Q: What chemical problem does this site on 2,4-dihydroxyhept-2-ene-1,7-dioic acid aldolase from Alteromonadales pose?

A: A binder must cover aromatic and aliphatic side chains while accommodating the charges among them. All structures and outcomes here come from computation, with no assay behind them.

Q: The target sequence is: MKGMVFTEFMDMVEEVFSADILEDIIEKSELPNNGAYTAVGTYSHEEIVTMTANLSQIVDIPVATLLEIFGKHLFARFSERYPAFFADVSEPFEFLKNIDNYIHVEVRKLYPDAELPRFYHQQKSATELTMYYLSSRHFEDLAVGLIMGCLAHFKVTGEVCKTEGKYQGEEAIEITIKLF

The starting minibinder, our first reference, is: VNAAIVGMALLLQGGGPKVEEWLKADSDEDLRRAIEEQYGDDEKAVDALFAMMRDFRREYKKEEARARQ

Predicted complex (target, then binder):
């Protein structure tokens, strides 16, 4: 992960909780760099997992909920910082339905050997989309948070729920998005 | 179109041979050219990726200069 992800996580913790709680999770997590992330550096995703687990213990909030909060924060900051990425996109389902194709065509160009997440979808109506998330990293809570951030970016309100399921015989996380 | 997916993937996946090459580009023009080699048919994707990677390249060069001191 790029260090910007880690600095945004720490900014989220300070904003949502406090600077004291942020200091506590950095100390408890025993990070190799003692929390001194640079935006351009590359760091292990396990450091987010460690910090989130320690935060969960300190604030008594489930890890899943904290990752959803973080995913929403991260999408909002990304879209605010880099608005040019969204110039052609007018509604959230248009964006979400094309994720898998862009991952395995365009993202694969940069990461030819990486194990990348897979997304399938089934749109049930103009206001209901189901996505199937398949990944070895099990970041489905972050994915839900990013989807919530996507809805907020396009100024729509909706419900995002996840459950365990299958897609064509493979184990998947089923993410249901209902717009209001 | 969905250049946002490529940008988000850069954040979440992080390093890789191509991304490291982009950070080390000698100028903004060289950076844009390197991005165009991968995404040249999609000018909007190139523009968006260039804006993001220009910021990262500039921070990379600043940190490289500090490390020499």
């Amino acid at each position: 992960m790029k260090g910007m992800v880690f600095t945004e996580f720490m900014d989220m913790v300070e904003e949502v909780f406090s600077a004291d709680i942020l200091e506590d999770i950095i100390e408890k997590s025993e990070l190799p760099n003692n929390g001194a992330y640079t935006a351009v550096g590359t760091y292990s995703h396990e450091e987010i997992v460690t910090m989130t687990a320690n935060l969960s213990q300190i604030v008594d909030i489930p890890v899943a909920t904290l990752l959803e909060i973080f995913g929403k924060h991260l999408f909002a900051r990304f879209s605010e910082r880099y608005p040019a990425f969204f110039a052609d996109v007018s509604e959230p389902f248009e964006f979400l339905k094309n994720i898998d194709n862009y991952i395995h065509v365009e993202v694969r160009k940069l990461y030819p050997d990486a194990e990348l997440p897979r997304f399938y979808h089934q749109q049930k109506s103009a206001t209901e989309l189901t996505m199937y998330y398949l990944s070895s990293r099990h970041f489905e809570d972050l994915a839900v948070g990013l989807i919530m951030g996507c809805l907020a970016h396009f100024k729509v309100t909706g419900e995002v729920c996840k459950t365990e399921g299958k897609y064509q015989g493979e184990e998947a996380i089923e993410i249901t998005i209902k717009l209001f | 179109v969905n250049a946002a997916i490529v940008g988000m993937a850069l954040l979440l996946q992080g390093g890789g041979p191509k991304v490291e090459e982009w950070l080390k580009a000698d100028s903004d023009e060289d950076l844009r050219r390197a991005i165009e080699e991968q995404y040249g048919d999609d000018e909007k994707a190139v523009d968006a990726l260039f804006a993001m990677m220009r910021d990262f390249r500039r921070e990379y060069k600043k940190e490289e200069a500090r490390a020499r001191q």

Mutations are on the binder, and the residues they touch are the target's. First come L10E and E63K. L10 rests on L110, and E63 hydrogen-bonds to T38. Is binding predicted to be better?

A: No, worse. The model cannot place the binder reliably. Losing either contact could be responsible.

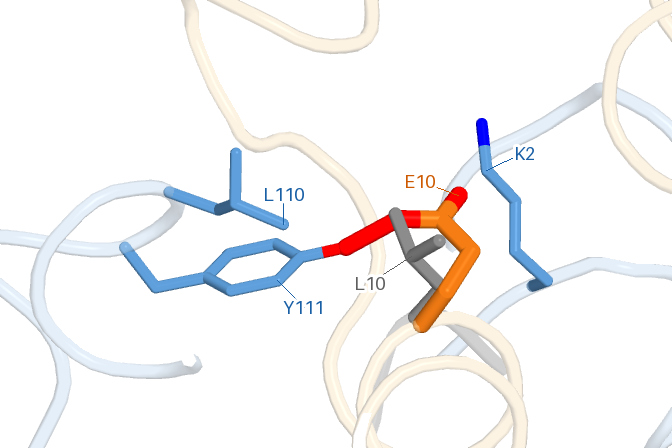
L10E near target K2, L110 and Y111, with old side chain gray, new orange and target blue. The close-ups each come from a single predicted structure, whose polar contacts are dashed; the text goes by what most predictions agree on, which may be fewer bonds.

Q: L49, in binder helix 4, lies against F85. What happens to predicted binding with L49F?

A: It goes up. F49 also meets F85, and the larger ring probably fits that aromatic neighbor better. This becomes the reference.

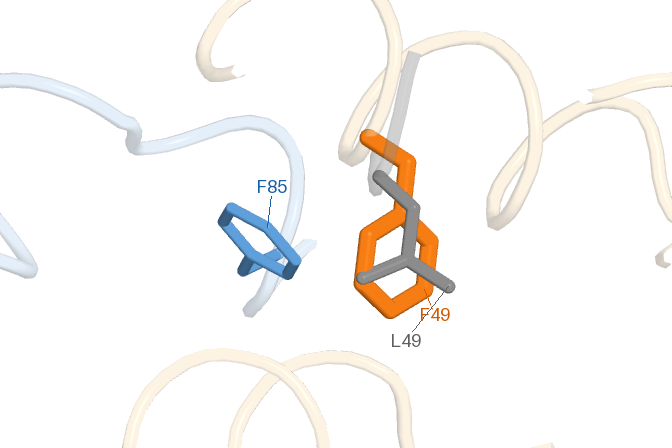
L49F beside target F85.

Q: Loop residue G16 grazes Y111. Does G16I make a better binder in the model?

A: No, a worse one. I16 reaches L110 and Y111, but binder Q13 loses its hydrogen bond to E115. The loop may need glycine's flexibility.

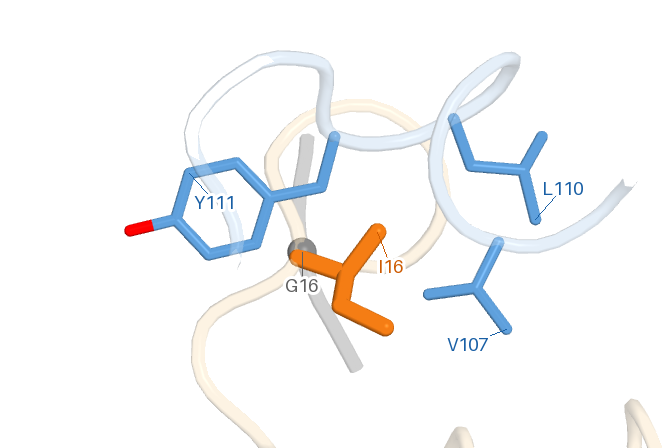
G16I with target V107, L110 and Y111.

Q: V19 brushes K2, and K44 forms a salt bridge with D88. Do V19D and K44H cost predicted binding?

A: Yes, a great deal. D19 pairs with K2 and touches Y111, while H44 meets A87 and hydrogen-bonds to D88. The new salt bridge may not repay the lost one, though the mutations' effects are inseparable.

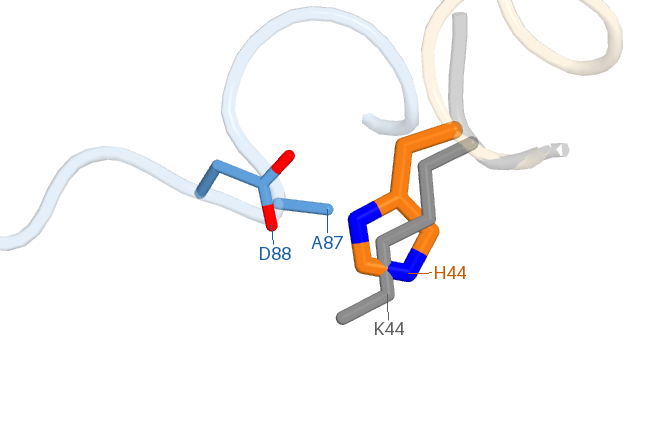
K44H with target A87 and D88.

Q: L11 touches K2, M4 and F78, G15 skims K2 and Y111, and F49 meets F85. Are L11F, G15A and F49W a predicted improvement?

A: No, a large regression, with no dependable bound structure. All add bulk, so crowding is plausible.

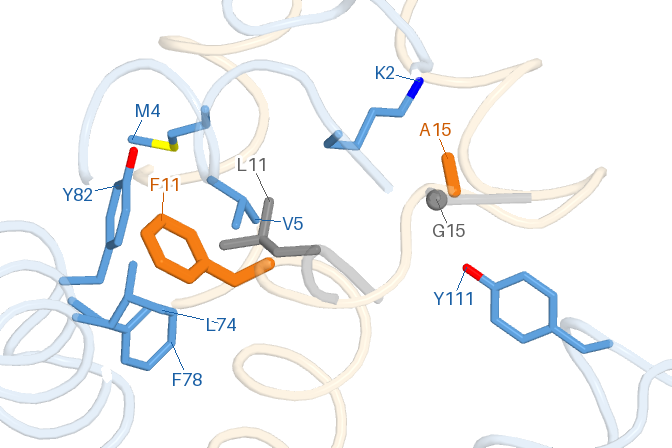
L11F and G15A near target K2, M4, F78 and Y111.

Q: Assume L11F comes with D55Q instead. L11 also makes a backbone hydrogen bond with K2, and D55 hydrogen-bonds to Y82. Is binding predicted to drop?

A: Yes, sharply. F11 keeps leucine's partners, but Q55 holds no stable contact. The missing Y82 bond or the ring's bulk could explain it.

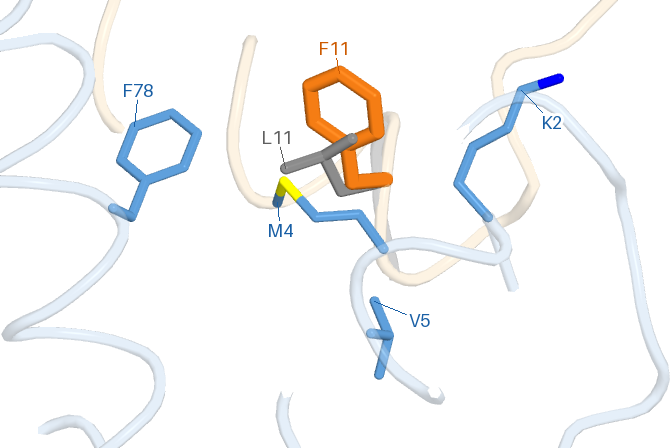
L11F with target K2, M4, V5 and F78.

Q: G7 lies just by F78 and F85, L10 rests on L110, and D47 grazes A84. Is modelled binding better with G7S, L10M and D47S?

A: No, far worse. S7 meets both rings, M10 trades L110 for a backbone hydrogen bond to Y111, and S47 has no lasting partner. Burying a hydroxyl among rings may be costly, but that is not tested alone.

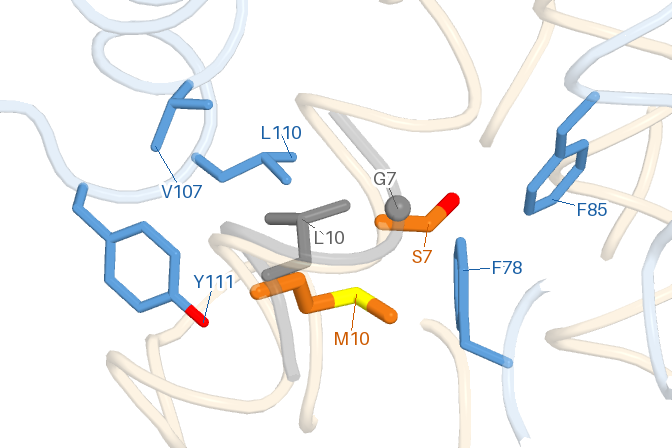
L10M and G7S with target F78, F85, L110 and Y111.

Q: E20, in binder helix 2, forms a salt bridge with K2. What happens with E20L?

A: Predicted binding falls steeply. L20 finds no steady partner, and binder L10, L11 and L12 lose contacts too. The charge pair probably anchors this region.

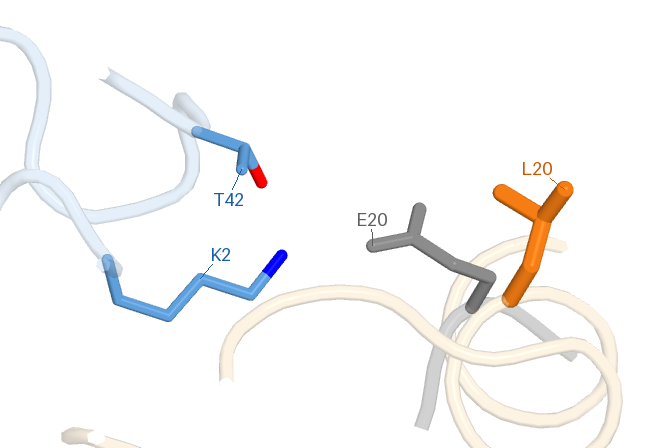
E20L with target K2 and T42.

Q: K18 leans on L110. Does K18E make a better binder by prediction?

A: No, a worse one. E18 still touches L110, so contacts don't explain it. The negative charge may be unwelcome.

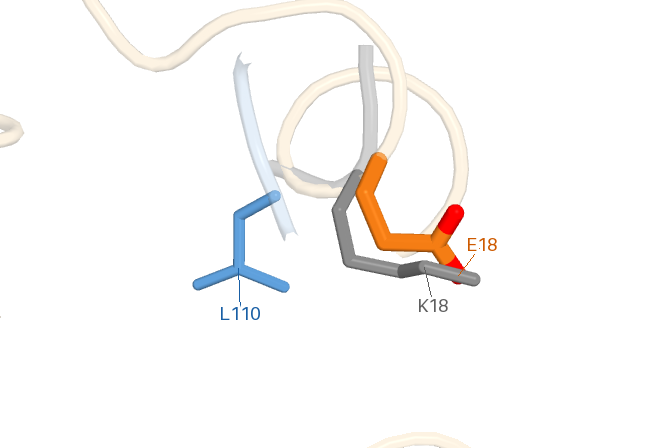
K18E beside target L110.

Q: Does K18A, shortening that same side chain against L110, cost anything?

A: No, predicted binding holds about level. A18 keeps the contact and adds a backbone hydrogen bond with L110. Lysine thus seems dispensable, suggesting that glutamate itself is the liability. The reference keeps K18.

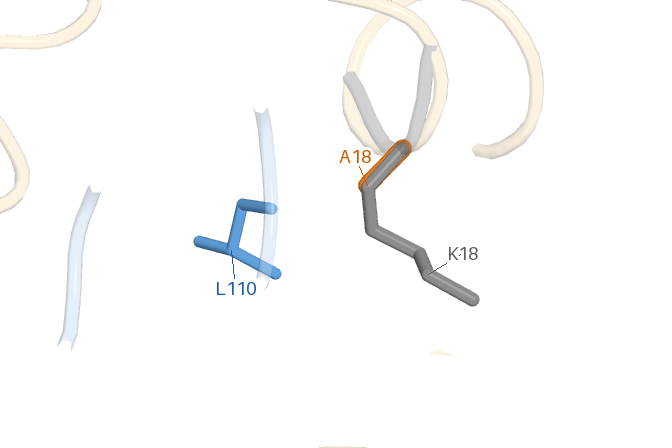
K18A beside target L110.

Q: A4, in binder helix 1, nestles among F85, F86 and F95. Is A4V a predicted improvement?

A: No, a major regression. V4 touches the same rings, but contacts shift along the helix, and binder L12 loses V5. The branched side chain probably pushes the helix out of place.

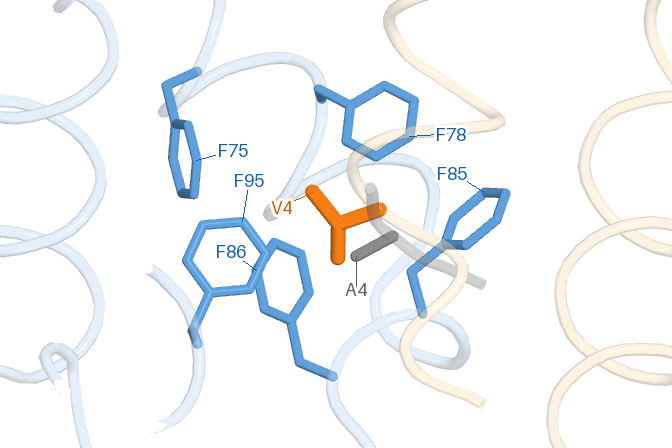
A4V among target F75, F78, F85, F86 and F95.

Q: V6 touches Y102, E106 and V107, L11 touches K2, M4 and F78, and L12 touches V5. With V6A, L11V and L12A, is binding predicted to drop?

A: Yes, heavily, and the binder's placement becomes uncertain. Trimming all these side chains likely removes too much hydrophobic surface.

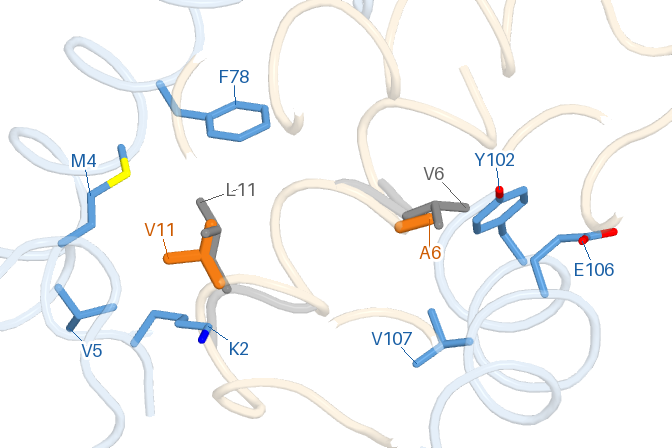
L11V and V6A near target M4, F78, Y102 and V107.

Q: Q13 touches Y111 and L116 and hydrogen-bonds to the E115 backbone, while D55 bonds to Y82. Is predicted binding better with Q13H and D55I?

A: No, worse. H13 keeps E115 and L116 but loses Y111, and I55 only skims Y82. Both candidates replacing D55 so far lose its bond, which hints that it matters.

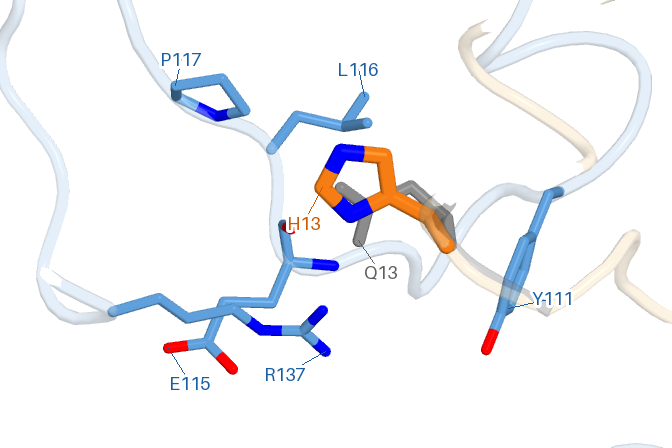
Q13H with target Y111, E115, L116 and R137.

Q: G7 hardly reaches F78 and F85, and Q38, in binder helix 3, rests on L110. What happens with G7A and Q38H?

A: Binding likely goes up. A7 sits against both rings, and H38 touches K109 as well as L110. Alanine may fill a gap and steady the helix, though either mutation could supply the gain. Both enter the reference.

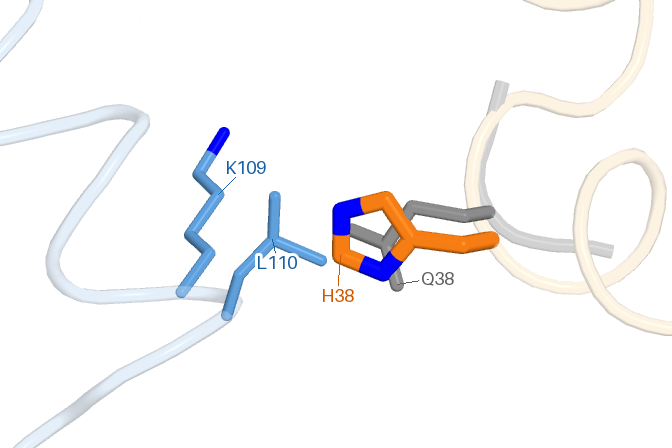
Q38H with target K109 and L110.

Q: H38 touches K109 and L110, A48 touches A84 and F85, and E63 touches T38. Do H38N, A48P and E63Y make a better binder in the model?

A: No, a much worse one, with no trustworthy placement. Proline disrupting helix 4 is a plausible cause, but it is not isolated.

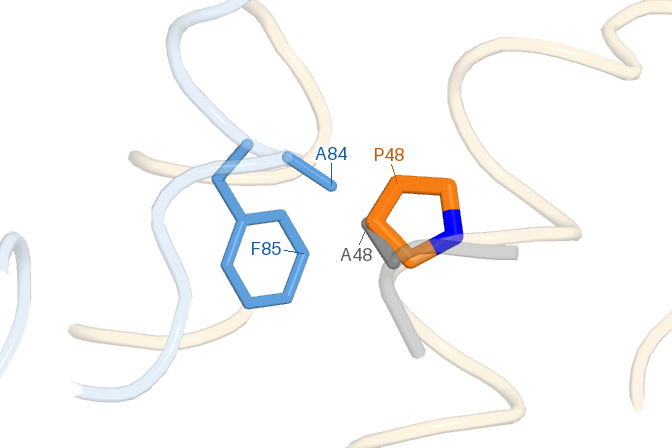
A48P near target A84 and F85.

Q: V1 meets Y102 and E106, Q13 meets Y111, L116 and the E115 backbone, and Y39 brushes L110. Do V1M, Q13E and Y39F cost predicted binding?

A: No, it gains. Binder M1 and F39 keep the same partners, while E13 exchanges the E115 bond for a salt bridge with R137. That pairing may explain the gain, though the mutations come together. This is now the reference.

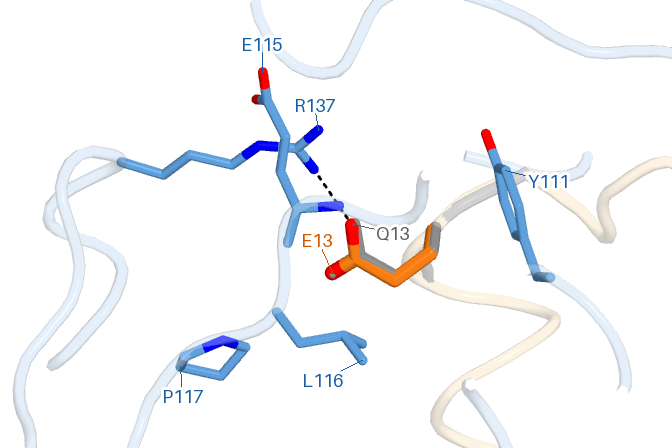
Q13E with target Y111, E115, L116 and R137.

Q: I5 touches F95, N98, I99 and Y102, L10 touches V107 and L110, and D55 bonds to Y82. Are I5Y, L10Y and D55H a predicted improvement?

A: No, a large regression. Y5 hydrogen-bonds to the F95 backbone but loses Y102, Y10 moves to K2 and Y111, and H55 merely grazes A39 and Y82. The larger rings may displace helix 1.

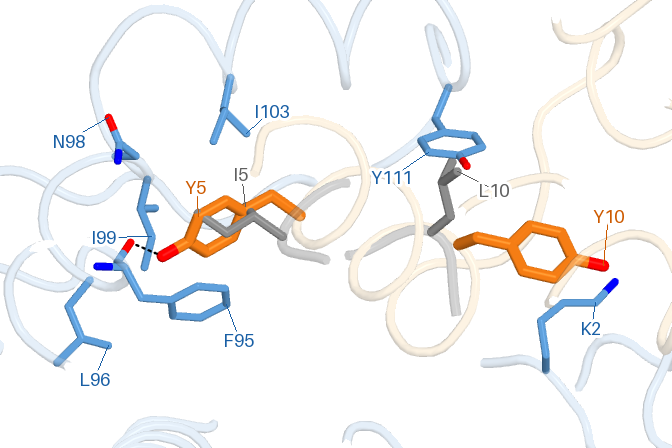
I5Y and L10Y with target K2, F95, N98, I99 and Y111.

Q: Which design is best overall?

A: The one carrying V1M, G7A, Q13E, Q38H, Y39F and L49F. It is predicted to bind far better than the start, with a confidently modelled interface.

Its sequence is: MNAAIVAMALLLEGGGPKVEEWLKADSDEDLRRAIEEHFGDDEKAVDAFFAMMRDFRREYKKEEARARQ

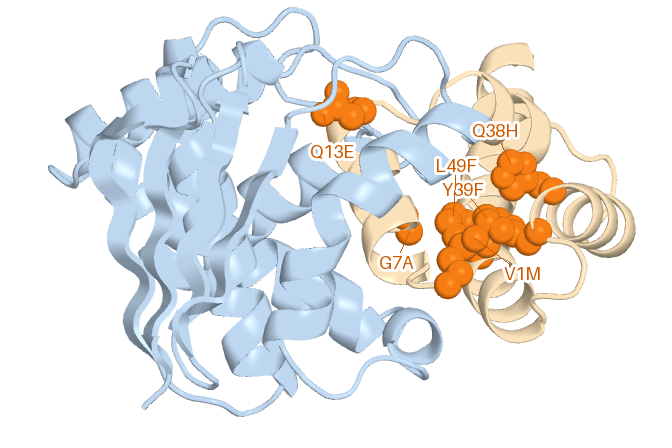
The final complex, with target pale blue, binder pale orange and changed side chains as orange spheres.

Q: What does this target want from a binder?

A: The predictions favor a closely fitted hydrophobic helix 1. Binder A4 and A7 offer small side chains to the target's phenylalanines, while I5, V6, M8, L10, L11 and L12 cover the surrounding nonpolar surface. From helix 4, F49 suits target F85.

Around that core, they favor matched polar partners, above all binder E20 with target K2. Binder E13 with R137, K44 with D88 and D55 with Y82 also look useful, as does H38 by K109 and L110, though that evidence comes from combined mutations.

They disfavor valine at binder position 4, isoleucine at 16, glutamate at 18 and leucine at 20. Less certainly, they argue against adding large rings to helix 1, trimming its hydrophobic side chains together, or putting proline in helix 4.